User: Which surface of this gammaproteobacterial glutaredoxin does the minibinder cover?

Target: MTRKIFNVDNIHPAIAQQIGGGFEQTIAEVEAAVEQHKIVVVGMAGNPYCKGAKKLLDQAGLSYHYLEYGSYFKQWRKRSALKMWLGWQSLPMVFVDQQFVGGKEDLEALLASGAVKA

Starting binder: SKEEMKEAYALIKEMDDDQEAVDQADIYASMFMAGILSIKQMLRLLKKLRKKARKKRAAKRRNNQ

Co-folded model of the target and the binder:
Amino acid sequence: MTRKIFNVDNIHPAIAQQIGGGFEQTIAEVEAAVEQHKIVVVGMAGNPYCKGAKKLLDQAGLSYHYLEYGSYFKQWRKRSALKMWLGWQSLPMVFVDQQFVGGKEDLEALLASGAVKA
Amino acid sequence: SKEEMKEAYALIKEMDDDQEAVDQADIYASMFMAGILSIKQMLRLLKKLRKKARKKRAAKRRNNQ
């Protein structure tokens, strides 16, 4: 086990209905995109690493689906929910062949190694 | 204000070679949107972050020479 997740059996029933919720649709959007597209990039406006990931894929001639969740001043709760869901603190979040591969620098390394193809 | 938000984006752009700084900037902006920080407190923290990123960039240049 690489990270600790609080055991749901240790949540008192009095507050159980308050745990989670409100972001199931956001997570479902990402899951559906990952299922439907070979390459998915989840990002935000104004983030240079999100732009960098798109540029790397464009330069490699690879198609991708881009999901954008706000900017530094919009939709921060959705981005926080995705970060908690994945256990990853950075944007972009890049998925290839239904696998999370990391951020911009991780994608760059995979492209350089030839592990990512159309 | 619009001017203060433009300043925030400009500060973030100066840190575009530092993923950790960009991640931290997202946190500070989120704290402002959540009402934890005033706009001026957020800008002060972004300026400190830029100073740290500049030091990190300078150290990289020395190591690459």

Advisor: It covers the target's Pro48 and Tyr49, an aromatic patch of Tyr72, Phe73 and Trp76, the basic Arg79 and Lys83, and a loop bearing Ser90 and Leu91. All structures and binding effects here are computed, not measured.

User: The binder's Ala25, in helix 2, grazes the target's Tyr72. Is predicted binding impaired by A25S?

Advisor: No, it's preserved. Serine also just brushes the ring, so its hydroxyl seems to add little. Ala25 stays.

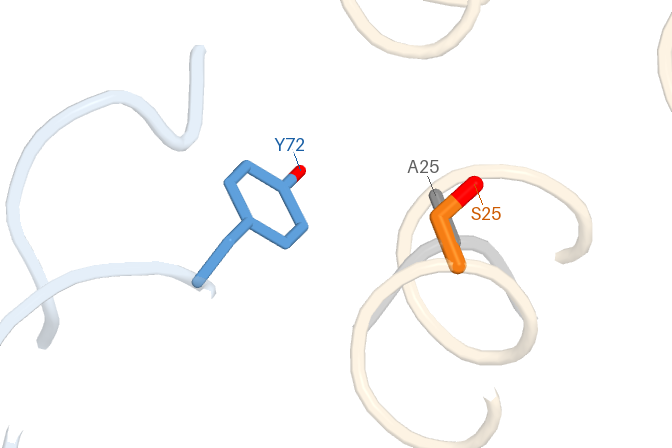
A25S beside the target's Tyr72, with the old side chain gray, the new one orange and target residues blue. Throughout, dashed lines are the polar contacts of just the one model drawn; the description keeps to bonds found in a majority of the models.

User: The binder's Gln19, in helix 2, lies against the target's Tyr49 and Ser90 and hydrogen-bonds to Tyr49 and the Leu91 backbone. Is Q19F predicted to bind more or less avidly?

Advisor: Less avidly, so it's dropped. No reliable bound structure emerges, but a rigid ring probably can't replace glutamine's flexible, polar side chain.

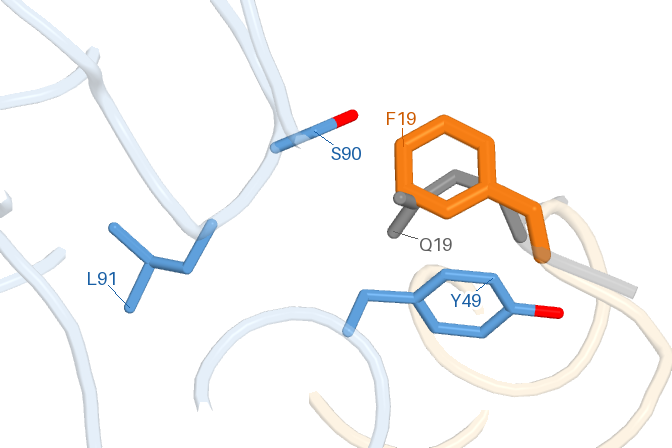
Q19F with the target's Tyr49, Ser90 and Leu91.

User: The binder's Arg61, in helix 3, has no lasting contact with the target. Is R61E a predicted gain, loss or neutral?

Advisor: Neutral. Glutamate makes no stable contact either, which likely explains why reversing the charge matters little. Arg61 stays.

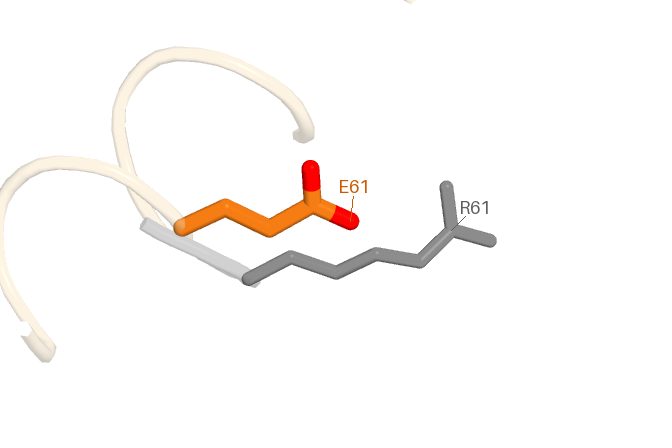
R61E, with no target residue near enough to draw.

User: The binder's Ile12, in helix 1, touches the target's Tyr72, its loop residue Asp16 touches Pro48, and Gln19 meets Tyr49, Ser90 and Leu91. Is predicted binding worse with I12V, D16V and Q19I together?

Advisor: Yes, worse, and they're discarded. The binder's placement becomes uncertain. Losing polar groups may hurt, but no single mutation can be blamed.

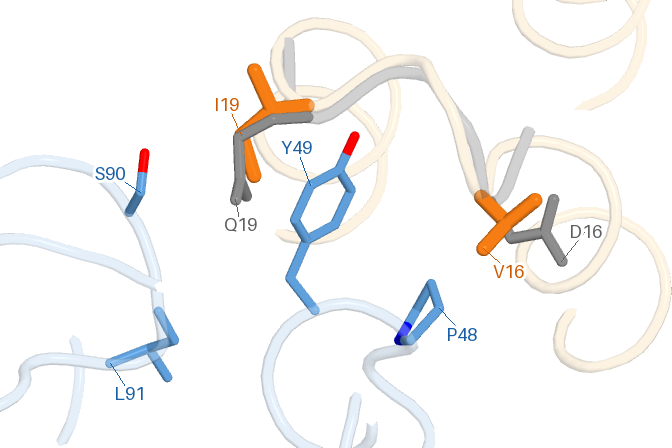
Q19I and D16V with the target's Pro48, Tyr49, Ser90 and Leu91.

User: The binder's Asp26, in helix 2, rests on the target's Met44 and Tyr72 and forms salt bridges with Arg79 and Lys83. Does D26E impair modelled binding?

Advisor: Not at all; it's enhanced, making this the best design so far. The partners are unchanged, so perhaps the longer side chain reaches the positive charges more comfortably.

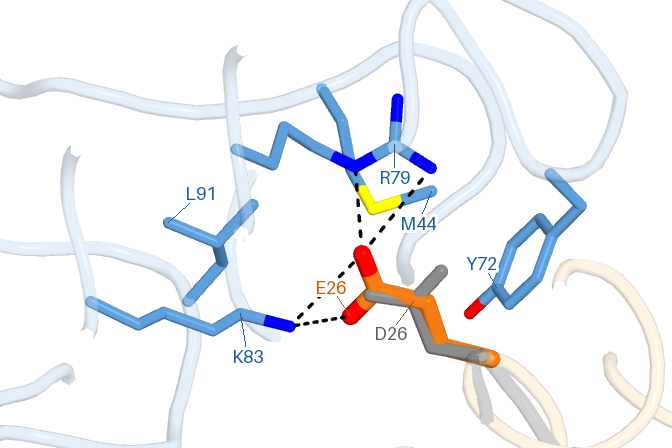
D26E with the target's Met44, Tyr72, Arg79 and Lys83.

User: In the binder's helix 2, Val22 contacts the target's Pro48 and Tyr49, Met33 contacts Phe73, and Ala34 skims Trp76. With V22M, M33H and A34V, is binding expected to be tighter or weaker?

Advisor: Far weaker, with no dependable bound structure, so Glu26 remains the only change. The new shapes may fit poorly, but their effects can't be separated.

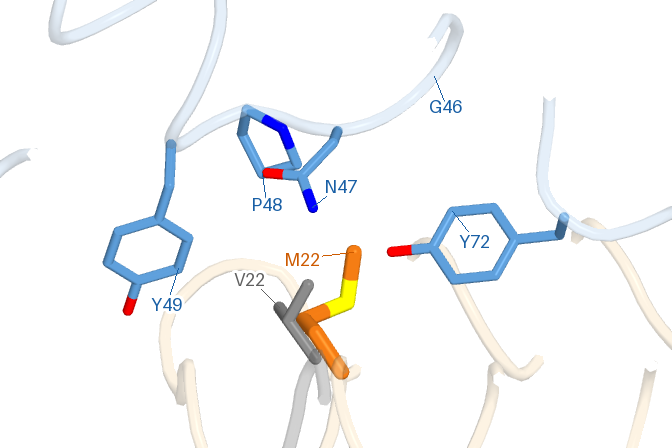
V22M with the target's Pro48, Tyr49 and Tyr72.

User: How would you label predicted binding for V22I alone, at that contact with the target's Pro48 and Tyr49?

Advisor: Neutral, so it isn't adopted. Isoleucine touches Tyr72 instead, while the binder's Ala8, Tyr9 and Gln19 lose their packing against the target's Phe73, Tyr72 and Ser90, respectively. These shifts may cancel out.

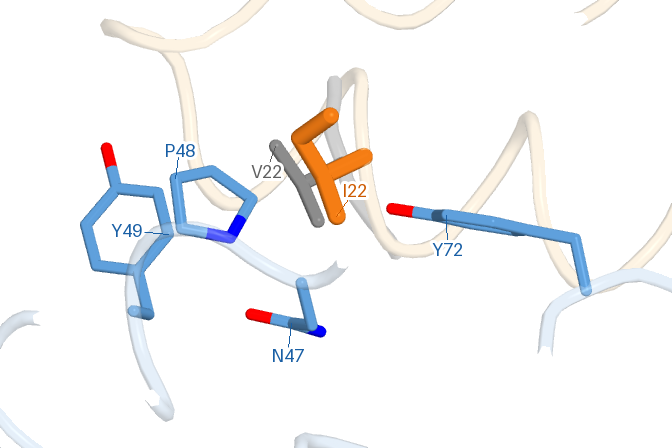
V22I with the target's Pro48, Tyr49 and Tyr72.

User: The binder's Tyr9, in helix 1, hydrogen-bonds to the target's Ser71 and lies on Tyr72 and Phe73. Val22 touches Pro48 and Tyr49, and Ala25 grazes Tyr72. Do Y9K, V22I and A25I together make predicted binding worse?

Advisor: No, it's better, and all three join Glu26 in the best design so far. Lys9 keeps only Phe73, Ile22 spans Pro48, Tyr49 and Tyr72, and Ile25 settles against Tyr72. Fuller hydrophobic coverage of that ring may outweigh contacts lost elsewhere, though the credit belongs to the combination.

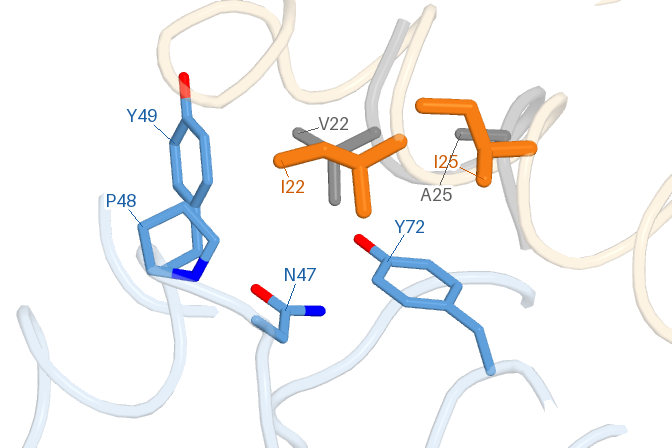
V22I and A25I with the target's Pro48, Tyr49 and Tyr72.

User: The binder's Glu26 touches the target's Tyr72 and pairs with Arg79 and Lys83. Is computed binding impaired by E26R?

Advisor: Yes, severely, and no trustworthy complex is predicted. Arginine presumably faces repulsion from the charges that attract glutamate. Glu26 stays.

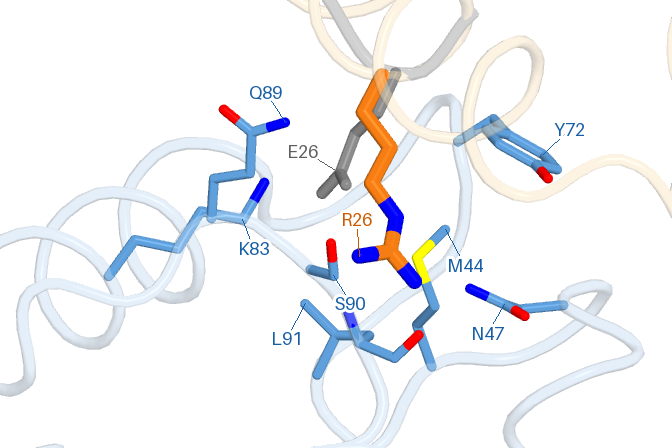
E26R, laid onto the earlier design's pose, with the target's Met44, Tyr72 and Lys83.

User: The binder's Ile22 sits against the target's Pro48, Tyr49 and Tyr72. Should I22R bind more or less avidly in the model?

Advisor: Much less avidly, so Ile22 stays. Arginine hydrogen-bonds to Asn47 and still touches Tyr49, but leaves Pro48 and Tyr72. The binder's Asp17 and Gln19 also lose backbone hydrogen bonds to Tyr49. A long, charged side chain seems ill suited to this hydrophobic spot.

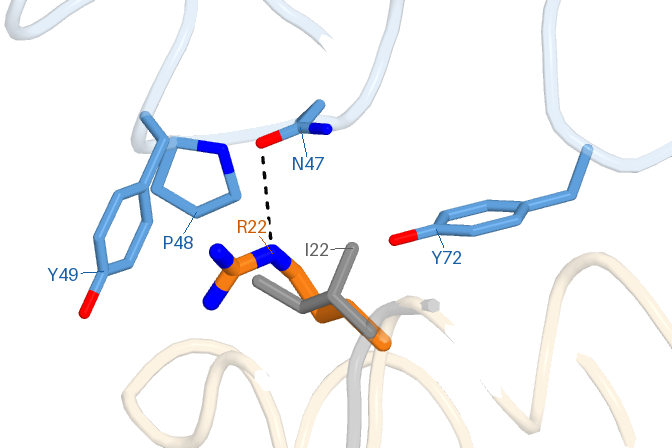
I22R with the target's Asn47, Pro48, Tyr49 and Tyr72.

User: The binder's Phe32, in helix 2, leans on the target's Phe73. Is F32L a predicted gain, loss or neutral?

Advisor: Neutral, and Phe32 stays. Leucine keeps the contact, although the binder's Ile12 and Met42 slip off Phe73. An aromatic ring appears optional here.

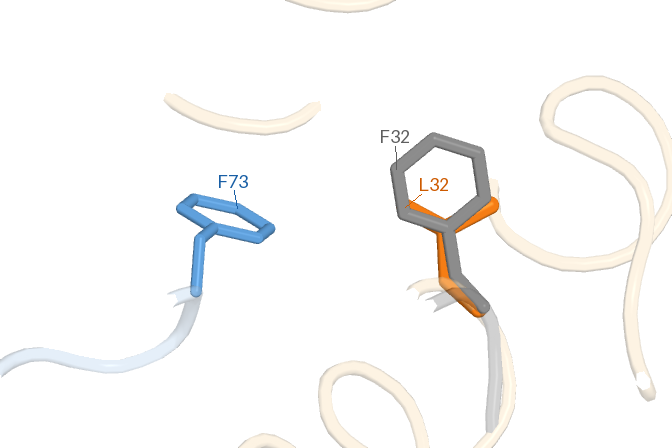
F32L with the target's Phe73.

User: The binder's Ile12 and Ala29 both touch the target's Tyr72 and Phe73, and Ser30 touches Trp76. Is a design with I12F, A29M and S30W predicted to bind worse than the best design so far?

Advisor: Yes, far worse, so it's set aside. Met29 and Trp30 keep their partners, but the binder's Phe12, Phe32 and Met42 leave Phe73, and Ile22 leaves Tyr72. The combined bulk may pry the surfaces apart.

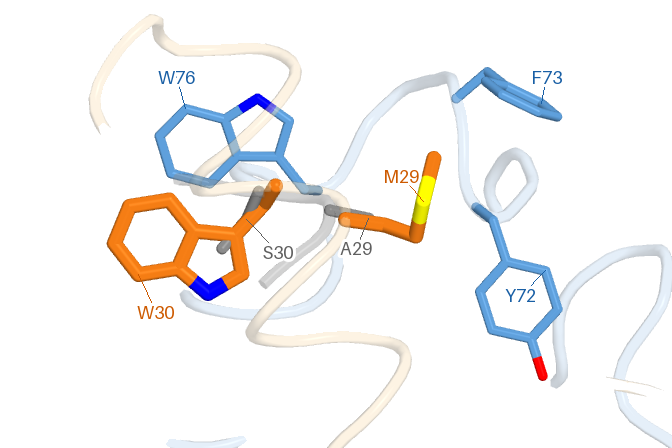
A29M and S30W with the target's Tyr72, Phe73 and Trp76.

User: The binder's Met33 rests on the target's Phe73. Does M33S impair predicted binding?

Advisor: No, it's preserved. Serine hydrogen-bonds to the Phe73 backbone, perhaps making up for the lost packing. Met33 is retained.

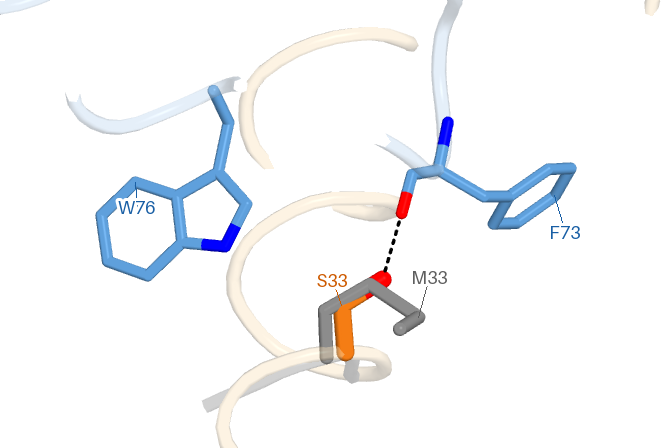
M33S with the target's Phe73 and Trp76.

User: The binder's Gln19 now lies on the target's Tyr49 and makes a backbone hydrogen bond to it. Is Q19A expected to bind more or less avidly?

Advisor: Less avidly, so Gln19 stays. Alanine keeps those contacts, but the binder's Asp17 loses its bond to Tyr49, Ile22 leaves Tyr72, and Asp23 stops packing against Ser90. Since phenylalanine also fares poorly, glutamine may help seat this whole region.

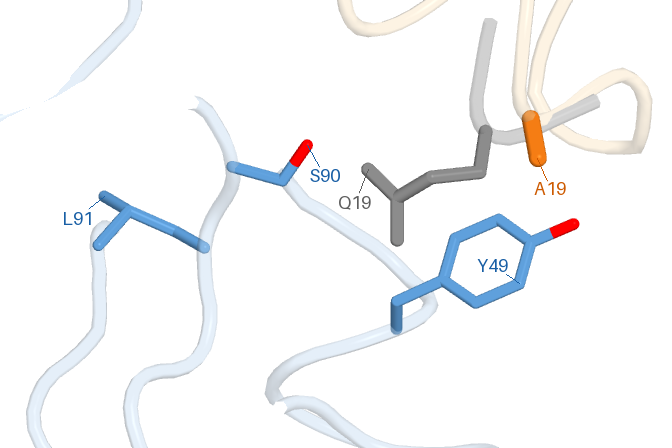
Q19A with the target's Tyr49, Ser90 and Leu91.

User: What label does predicted binding get with E26S, at the binder position that touches the target's Tyr72 and pairs with Arg79 and Lys83?

Advisor: Loss, so Glu26 stays. Serine keeps Tyr72 but forms no salt bridges. Removing the charge costs less than reversing it, consistent with electrostatic attraction at this site.

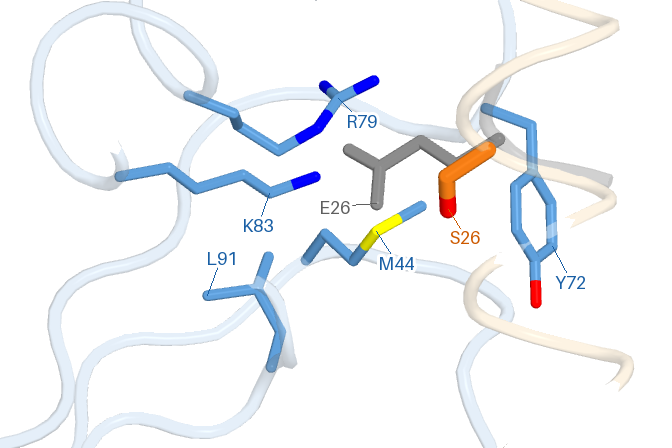
E26S with the target's Tyr72, Arg79 and Lys83.

User: The binder's loop residue Asp18 only brushes the target's Tyr49. Is D18M worse in predicted binding?

Advisor: Yes, worse, and it's dropped. Methionine hardly reaches Tyr49 either, but the neighbouring Asp17 loses its backbone hydrogen bond to that residue. Aspartate may help shape the loop just before helix 2.

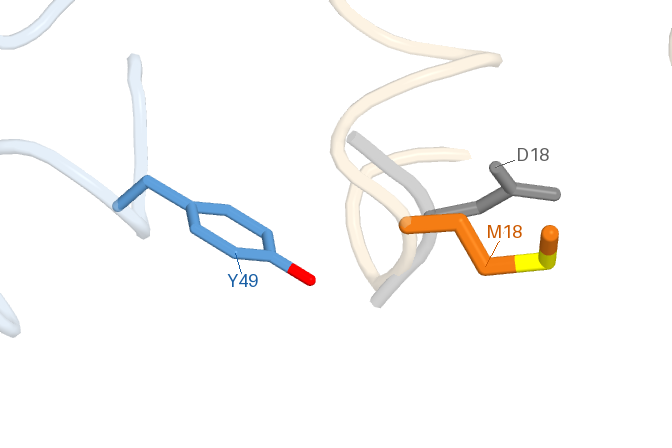
D18M with the target's Tyr49.

User: The binder's Ala29, in helix 2, nestles against the target's Tyr72 and Phe73. Is modelled binding impaired by A29V?

Advisor: No, it's preserved. Valine touches both rings, while the binder's Ile22 trades Pro48 for Asn47 and Met42 leaves Phe73. A little extra bulk seems tolerable, but Ala29 stays.

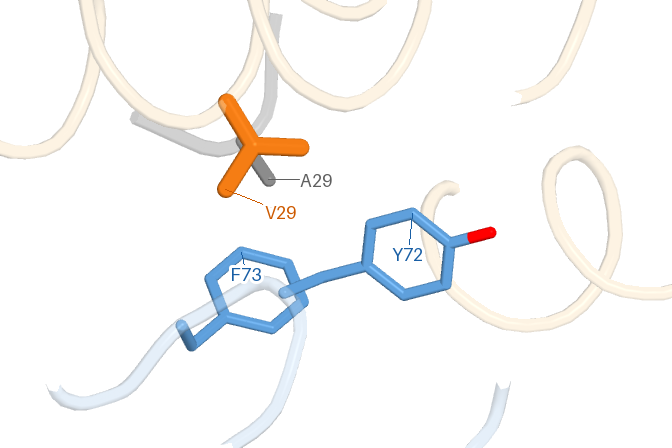
A29V with the target's Tyr72 and Phe73.

User: The binder's Ser30, in helix 2, lies against the target's Trp76. Is S30N predicted to bind more or less avidly?

Advisor: Less avidly, so Ser30 stays. Asparagine still touches Trp76, and the contacts don't explain the decline. Space may be tight, as the design containing tryptophan here also suggests.

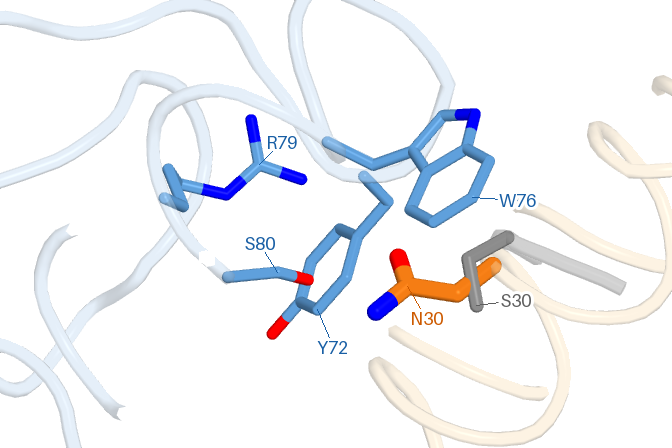
S30N with the target's Tyr72, Trp76 and Arg79.

User: The binder's Ala34, in helix 2, touches the target's Trp76. Is A34E a predicted gain, loss or neutral?

Advisor: Gain, and it's kept. Glutamate retains the packing, hydrogen-bonds to Trp76 and forms a salt bridge with Arg77. Its length and charge likely suit a site where a tryptophan adjoins a basic residue.

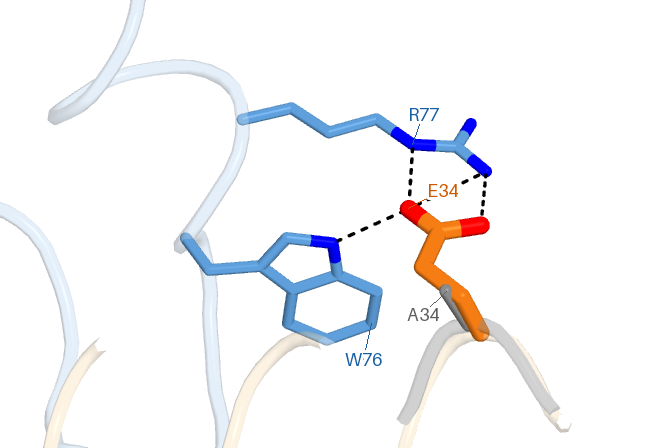
A34E with the target's Trp76 and Arg77.

User: Which design is best overall?

Advisor: The one carrying Y9K, V22I, A25I, D26E and A34E. It has a confidently modelled interface and is predicted to bind far better than the start.

Final binder: SKEEMKEAKALIKEMDDDQEAIDQIEIYASMFMEGILSIKQMLRLLKKLRKKARKKRAAKRRNNQ

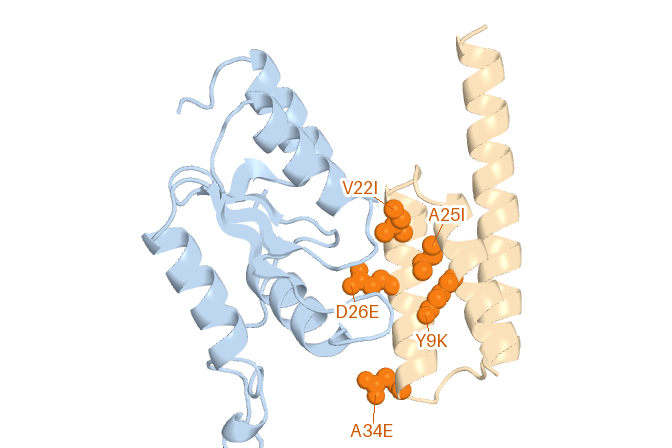
The final complex, with the target pale blue, the binder pale orange and side chains that differ from the start as orange spheres.

User: What does this target want from a binder?

Advisor: The predictions favor a hydrophobic face flanked by acidic side chains. Glutamate at binder position 26 meets the target's Arg79 and Lys83, and glutamate at 34 meets Trp76 and Arg77. The binder's Ile22 and Ile25, favored in combination with Lys9, cover the target's Tyr72. The binder's Ile12, Ala29, Phe32 and Met33 surround the target's Phe73, with some freedom at 29, 32 and 33. Near the target's Tyr49, the binder's Asp18 and Gln19 are preferred to the nonpolar replacements tried, and a small serine at 30 suits the target's Trp76.

The predictions disfavor arginine at binder positions 22 or 26, losing the negative charge at 26, and adding bulk at 12, 29 and 30 together.